The target is a Corynebacterium bacterial Pleckstrin homology domain-containing protein: MAELKITEQRVTVELDWWEKVVARRSHLTVPRRAIQAVTLVDDACTAVGEGRRVSATRVRGLTYTGTITTEDGSRSSSFVACHGRGPGIVLELKDVTLDRIVISTAAAHRYAALLNPA

The starting nanobody, numbered sequentially rather than by an antibody scheme, is: QVQLQESGGGLVQPGGSLRLSCAASGFTIRTYIMGWFRQAPGKEREFVAASLSAFGATNYADSVKGRFTISTDNAKNTVYLQMNSLNSGDTAVYYCAAKSFGYGSADVPKYYDYWGQGTQVTVSS

The predicted pose of the binder on its target:
């Protein structure tokens, strides 16, 4: 499953070998300062919501991984890596071309603590 | 009941080839991570290859890249390991294993839910 590598300046979504195939990319890095909100969710795939696949693979009940756009916004895009049922984290972004990151992770609380500016 | 049954092991000369099969029952392999592991005497069980056929994704240990090929036949619910250019370092018991989606790396044995009994591969000089 995807992992977050968090530094002072950057947050990188590191993908597993099969996630790279389904997302058609090796990793995703954003400036840490671009993160405006961090939300814990009980089911990451449910939190994704509606969207149109740009370079993503979806198999219902199994995975939704890659880049999607929302139906309501021409510039609203999300990177998603969610699998099955289970907890995850939602990162809302500003001042970058990507608006949101959603990932499944058992480490969601740990990542939220590391990213929380308080 | 979930069962995995390996076959195709044996004795082979260096440089030779073998094809291992793993027939699965009780679940559909297409949406599982199917893995091959091996264990030589006195050593820990080590990752060889994994496949997630629903997405056409495969991964190999560095020591077998270019020599081994994992494949599936979803109609027969069977996973294969084609082993070419075998050397003495490949001598081991080979295990087929299945991992559902969830937490844990596909190259770590403890995260696999189901295991076969193993088939012996011996490469003798």
């Amino acid at each position: 499953m995807a992992e977050l590598k968090i530094t002072e300046q950057r947050v990188t979504v590191e993908l597993d070998w099969w996630e790279k195939v389904v997302a058609r990319r090796s990793h995703l890095t954003v400036p840490r300062r671009a993160i405006q909100a961090v939300t814990l969710v009980d089911d990451a795939c449910t939190a994704v919501g509606e969207g149109r696949r740009v370079s993503a693979t979806r198999v219902r009940g199994l995975t939704y991984t890659g880049t999607i756009t929302t139906e309501d916004g021409s510039r609203s895009s999300s990177f998603v890596a969610c699998h099955g049922r289970g907890p995850g984290i939602v990162l809302e972004l500003k001042d970058v071309t990507l608006d949101r990151i959603v990932i499944s992770t058992a480490a969601a609380h740990r990542y939220a603590a590391l990213l929380n500016p308080a | 009941q979930v069962q995995l049954q390996e076959s195709g092991g044996g004795l082979v000369q260096p440089g030779g080839s073998l094809r291992l099969s793993c027939a699965a029952s009780g679940f559909t392999i297409r949406t599982y991570i199917m893995g091959w592991f091996r264990q030589a005497p006195g050593k820990e069980r080590e990752f060889v290859a994994a496949s997630l056929s629903a997405f056409g994704a495969t991964n190999y240990a560095d020591s077998v890249k270019g020599r081994f090929t994992i494949s599936t036949d979803n109609a027969k619910n069977t996973v294969y390991l084609q082993m070419n250019s075998l050397n003495s370092g490949d001598t081991a018991v080979y295990y087929c294993a299945a991992k559902s989606f969830g937490y844990g790396s596909a190259d770590v044995p403890k995260y696999y839910d189901y295991w076969g009994q193993g088939t012996q591969v011996t490469v003798s000089s």

All structures and outcomes here are computed predictions, unverified by measurement.

Would the nanobody mutant F55Y+F101A+Y103T+A106P bind better or worse than the starting design, the first incumbent?

Result: Far worse, by prediction. In the incumbent, F55 in CDR2 lies against target V22, T57, V59, L62 and T63. In CDR3, F101 meets target W18 and L62, and A106 meets target W17. The mutant cannot be placed reliably; adding a hydroxyl at 55 and removing the ring at 101 may both spoil nonpolar packing.

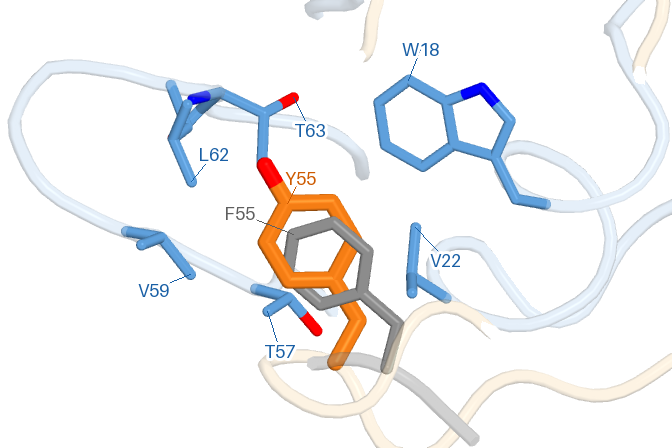
F55Y beside target V22, V59 and L62, with the old side chain gray, the new one orange and target residues blue. Dashes in these pictures mark polar contacts in a single prediction; a bond that most other predictions lack is treated as absent in the text.

Does F101V+G102A+G104P+S105K make the binder less sticky toward the target?

Result: No, it is predicted to be far stickier and becomes the incumbent. V101 keeps the contacts with target W18 and L62, while K105 reaches target E3 and D16, acidic partners suited to lysine. Binder Y103 gains a backbone hydrogen bond to target M1, and binder D107 hydrogen-bonds to target W17 as A106 loses its contact there. Replacing two glycines may stiffen CDR3, but no single mutation can be credited.

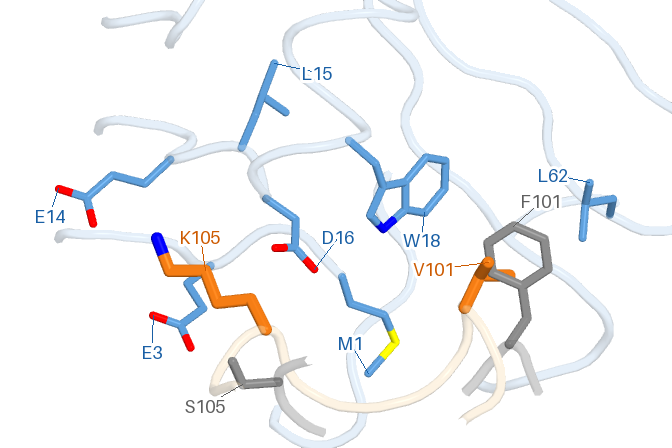
F101V and S105K with target E3, D16, W18 and L62.

Is F55Y+A102G+P104G+K105S predicted to be the better binder?

Result: No, it is predicted far worse, with no dependable binding geometry. Three CDR3 positions revert, removing the lysine that meets target E3 and D16 and probably loosening the loop. Tyrosine again brings a hydroxyl to a position facing mostly nonpolar surface.

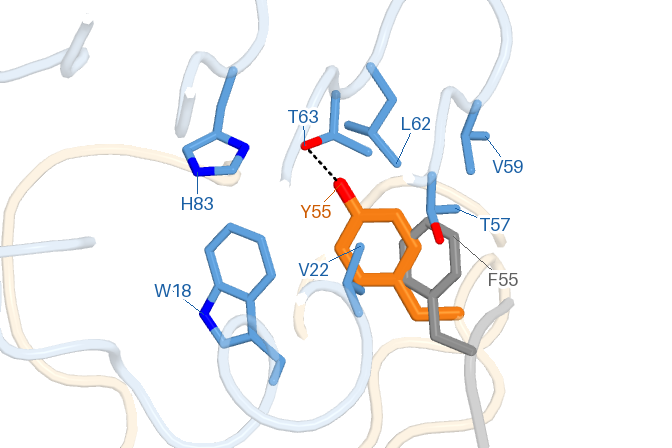
F55Y with target W18, V22, V59 and L62.

Is the interaction likely to be reinforced by L52M+F55Y?

Result: No, it is likely to be badly undermined. The incumbent's L52, in CDR2, rests against target W17 and W18, whereas the mutant finds no convincing fit. Tyrosine 55 is the recurring suspect, though the more flexible methionine may contribute.

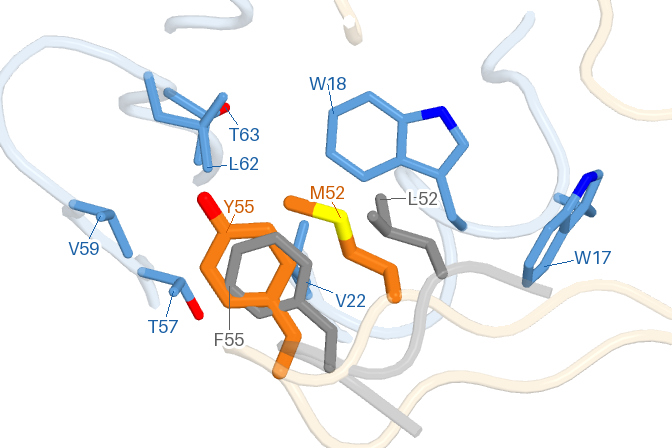
L52M and F55Y with target W17, W18, V22 and L62.

Would N59M+V101H bind better or worse than the incumbent?

Result: Far worse in the model, which cannot settle on a complex. In the incumbent, N59 of CDR2 contacts target W17, and V101 contacts target W18 and L62. Methionine may be too long for the first site, or histidine too polar for the second.

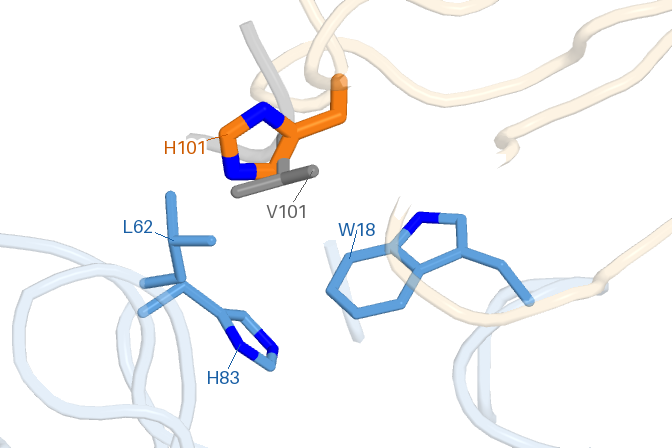
V101H with target W18, L62 and H83.

With F55L+V101F+A102G+K105S, does the binder become less sticky?

Result: Yes, it is predicted to be less sticky. L55 keeps all of phenylalanine's partners except target T57, and F101 adds target H83. S105 hydrogen-bonds to target D16 but does not reach E3. Binder T31 also loses target L62, and Y103 its bond to target M1; these losses may outweigh the gains.

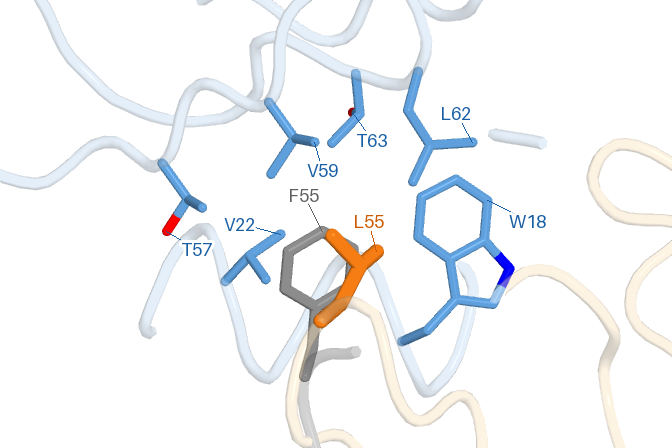
F55L with target V22, T57, V59 and L62.

Is Y32R+F55L predicted to be the better binder?

Result: Yes, it is predicted better and becomes the incumbent. L55 gives up target T57 and T63 but retains the hydrophobic W18, V22, V59 and L62. Binder V101 gains a backbone hydrogen bond to target M1. Position 32, in CDR1, makes no lasting contact before or after, so which mutation helps is unclear.

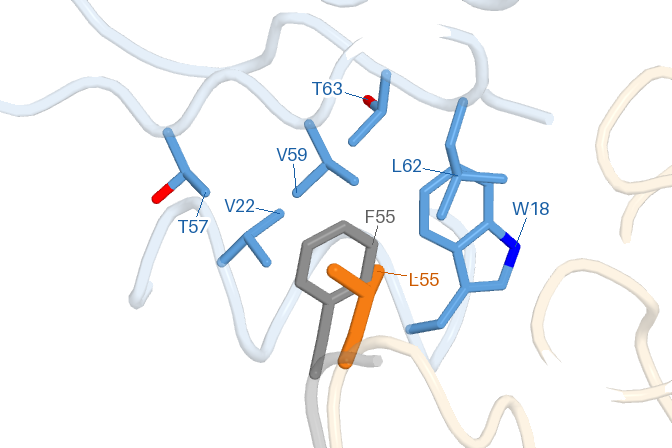
F55L with target W18, V22, V59 and L62.

Is S51F+T58I likely to reinforce the interaction?

Result: No, it likely weakens it. Both CDR2 positions only graze target W17, even when enlarged. Binder Y103 loses its bond to target M1, and K105 trades its packing against target E3 and D16 for a backbone hydrogen bond to D16. Although A106 regains target W17, the extra bulk seems to shift CDR3 unfavorably.

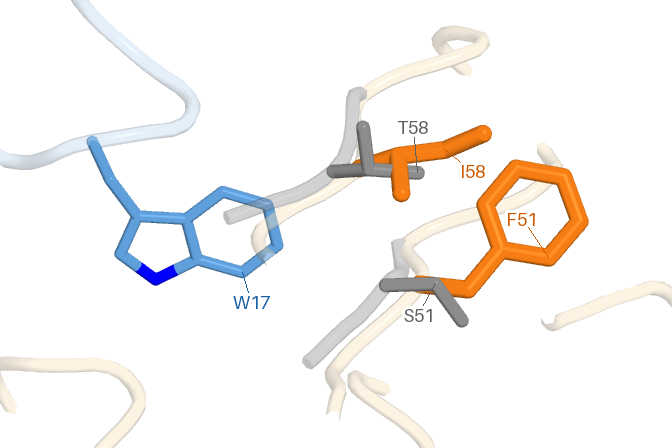
S51F and T58I with target W17.

Would S51P+L55I+A102E+Y103R bind better or worse than the incumbent?

Result: Far worse, by prediction. With no trustworthy complex, contacts cannot identify the cause. Proline may distort CDR2, isoleucine reshapes the hydrophobic contact at 55, and two new charges enter the stretch of CDR3 beside target M1.

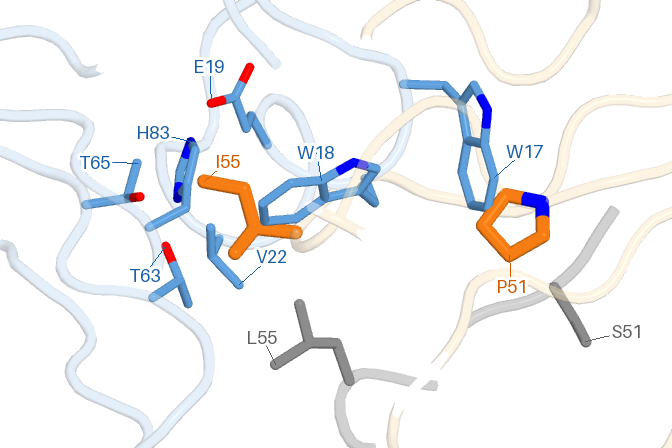
S51P and L55I, laid onto the incumbent's pose, with target W17, W18, V22 and T63.

Does S51D+N59D leave the binder less sticky?

Result: Yes, it is expected to be far less sticky, and its placement is uncertain. In the incumbent, both positions lie near target W17. Carboxylates are costly to strip of water and probably suit this aromatic neighborhood poorly.

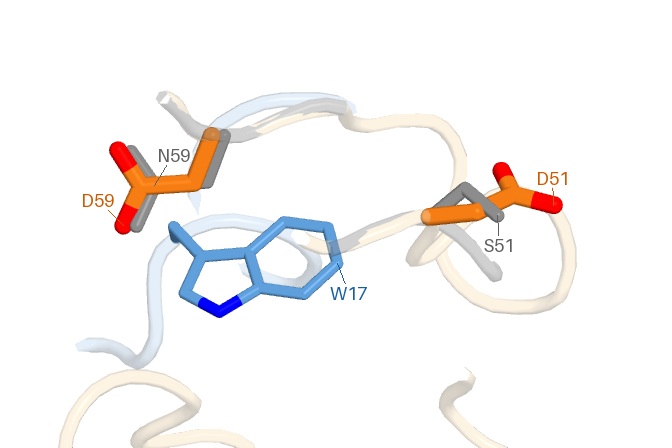
S51D and N59D, laid onto the incumbent's pose, with target W17.

Is A57K+V101I predicted to be the better binder?

Result: No, it is predicted far worse. The small A57 in CDR2 nestles against target W17, W18 and V21; lysine keeps only V21, suggesting it does not fit. I101 adds target H83, but both backbone bonds to target M1 vanish and L55 loses target V22.

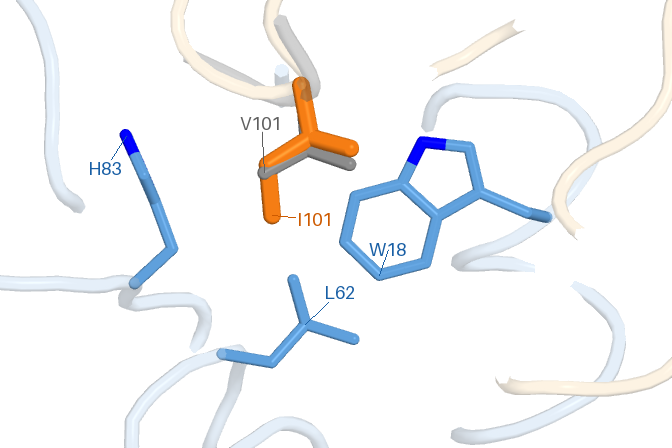
V101I with target W18, L62 and H83.

Is the interaction likely to be reinforced by L55F+T58S?

Result: No, it is likely left about as is, and the incumbent stays. F55 recovers target T57 and T63, V101 loses its bond to target M1, and position 58 still only brushes target W17. Leucine and phenylalanine both appear acceptable at 55.

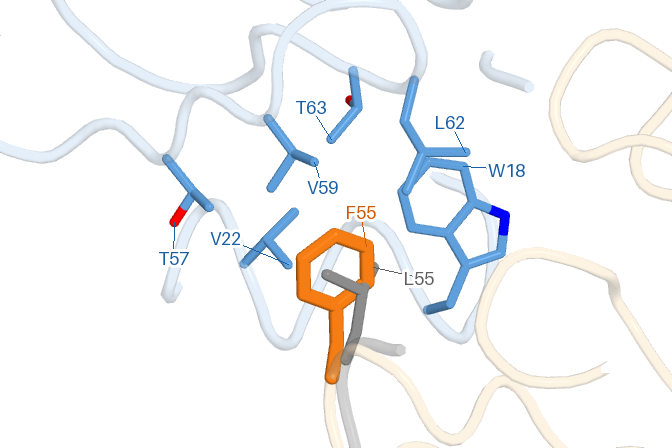
L55F with target T57, V59, L62 and T63.

Would S51E+N59S bind better or worse than the incumbent?

Result: Far worse, as modelled. S59 still contacts target W17 and E51 remains marginal, so local contacts explain little. Farther away, CDR3 gains contacts with target D16 and W17 but loses target E3 and both backbone bonds to M1. The resemblance to S51F+T58I suggests that enlarging binder position 51 disturbs CDR3.

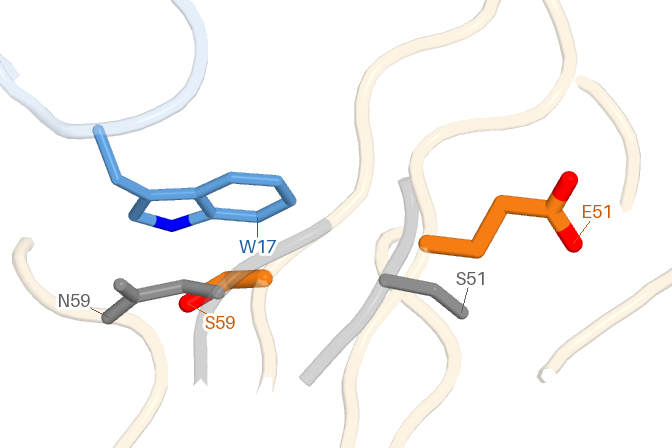
S51E and N59S with target W17.

Does the binder become less sticky with L52I+Y103S?

Result: No, it is predicted to be stickier and becomes the incumbent. I52 contacts target W17 and W18 as leucine does. S103 keeps the backbone bond to target M1, which needs no aromatic ring, while V101 loses its own. These contacts do not explain the gain.

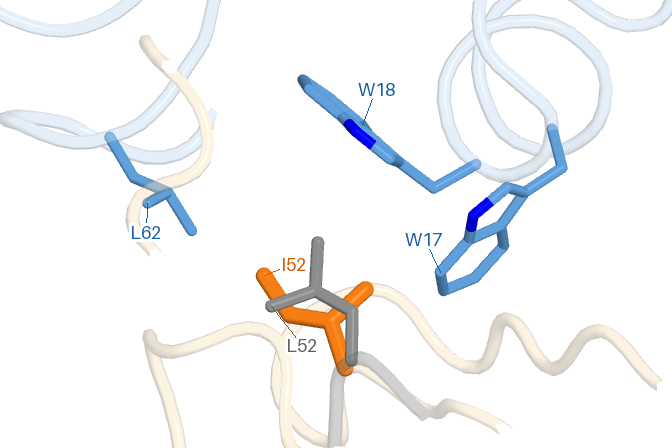
L52I with target W17, W18 and L62.

Is R30S+L55Y+A102G+K105S predicted to be the better binder?

Result: No, it is predicted far worse. Position 30 in CDR1 has no stable contact either way. Y55 loses target V59, S105 loses target E3, V101 leaves target L62, and S103 no longer bonds to target M1. A new contact between binder I33 and target W18 apparently cannot compensate.

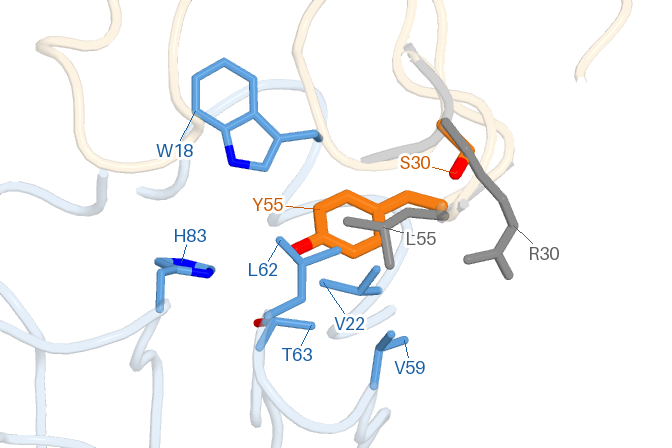
R30S and L55Y with target W18, V22, V59 and L62.

Is N59I+S103D likely to reinforce the interaction?

Result: No, it likely undermines it severely. I59 still meets target W17, but D103 loses the backbone bond to target M1, and I52 loses target W18. Aspartate may be unwelcome near the target's acidic E3 and D16, or branching at 59 may displace CDR2.

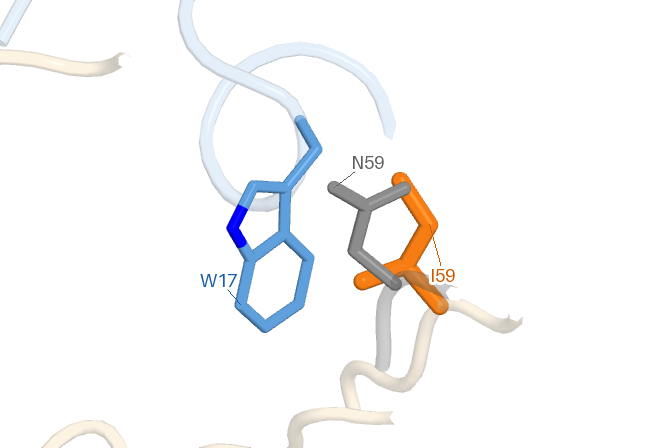
N59I with target W17.

Would I52L+V101F+K105S+A106S bind better or worse than the incumbent?

Result: Far worse, by prediction. L52 keeps target W18 but loses W17, while S106, like alanine, makes no lasting contact. F101 adds target H83, yet S105 loses target E3 and S103 its bond to target M1. As in the earlier mutant containing V101F+K105S, CDR3 seems less well anchored.

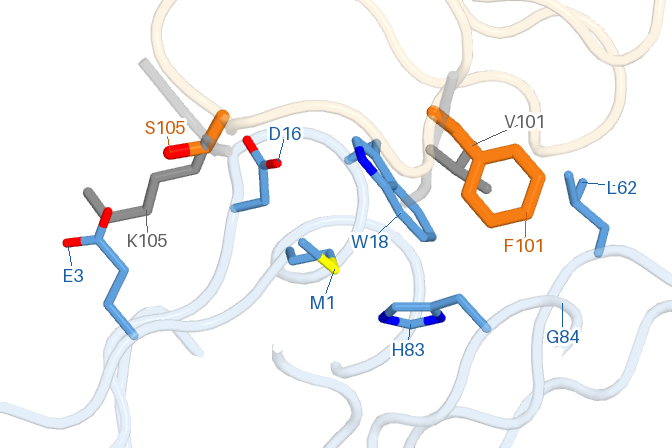
V101F and K105S with target M1, E3, D16, W18 and H83.

The best design overall carries Y32R+L52I+F55L+F101V+G102A+Y103S+G104P+S105K. It is predicted to bind far better than the start, through a confidently modelled interface.

Its sequence is: QVQLQESGGGLVQPGGSLRLSCAASGFTIRTRIMGWFRQAPGKEREFVAASISALGATNYADSVKGRFTISTDNAKNTVYLQMNSLNSGDTAVYYCAAKSVASPKADVPKYYDYWGQGTQVTVSS

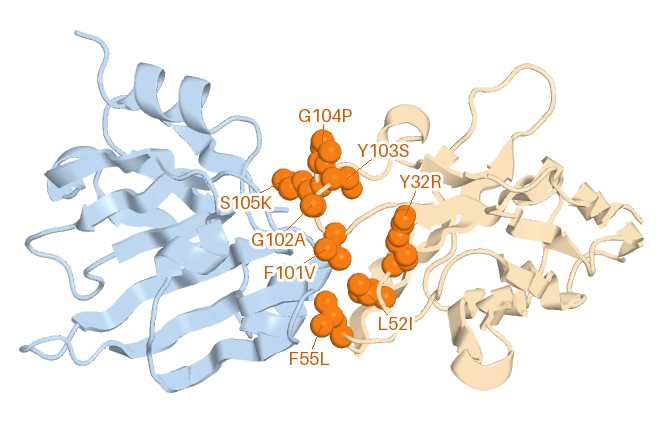
The final complex, with the target pale blue, the binder pale orange and side chains that differ from the start as orange spheres.

The predictions favor a binder that surrounds target W17 and W18 with small or aliphatic side chains: I33, A50, I52, A57 and V101. Binder N59 adds packing and D107 a hydrogen bond, both to target W17. Leucine or phenylalanine at binder position 55 covers target V22, V59 and L62, with binder T31 also touching L62. In CDR3, they favor A102 and P104 alongside a backbone bond from 103 to target M1, and lysine at 105 facing target E3 and D16.

They disfavor tyrosine at 55, lysine at 57, aspartate at 103, and replacing the binder's S51, N59 or K105. Each of these changes appears only alongside others, so individual blame remains an inference.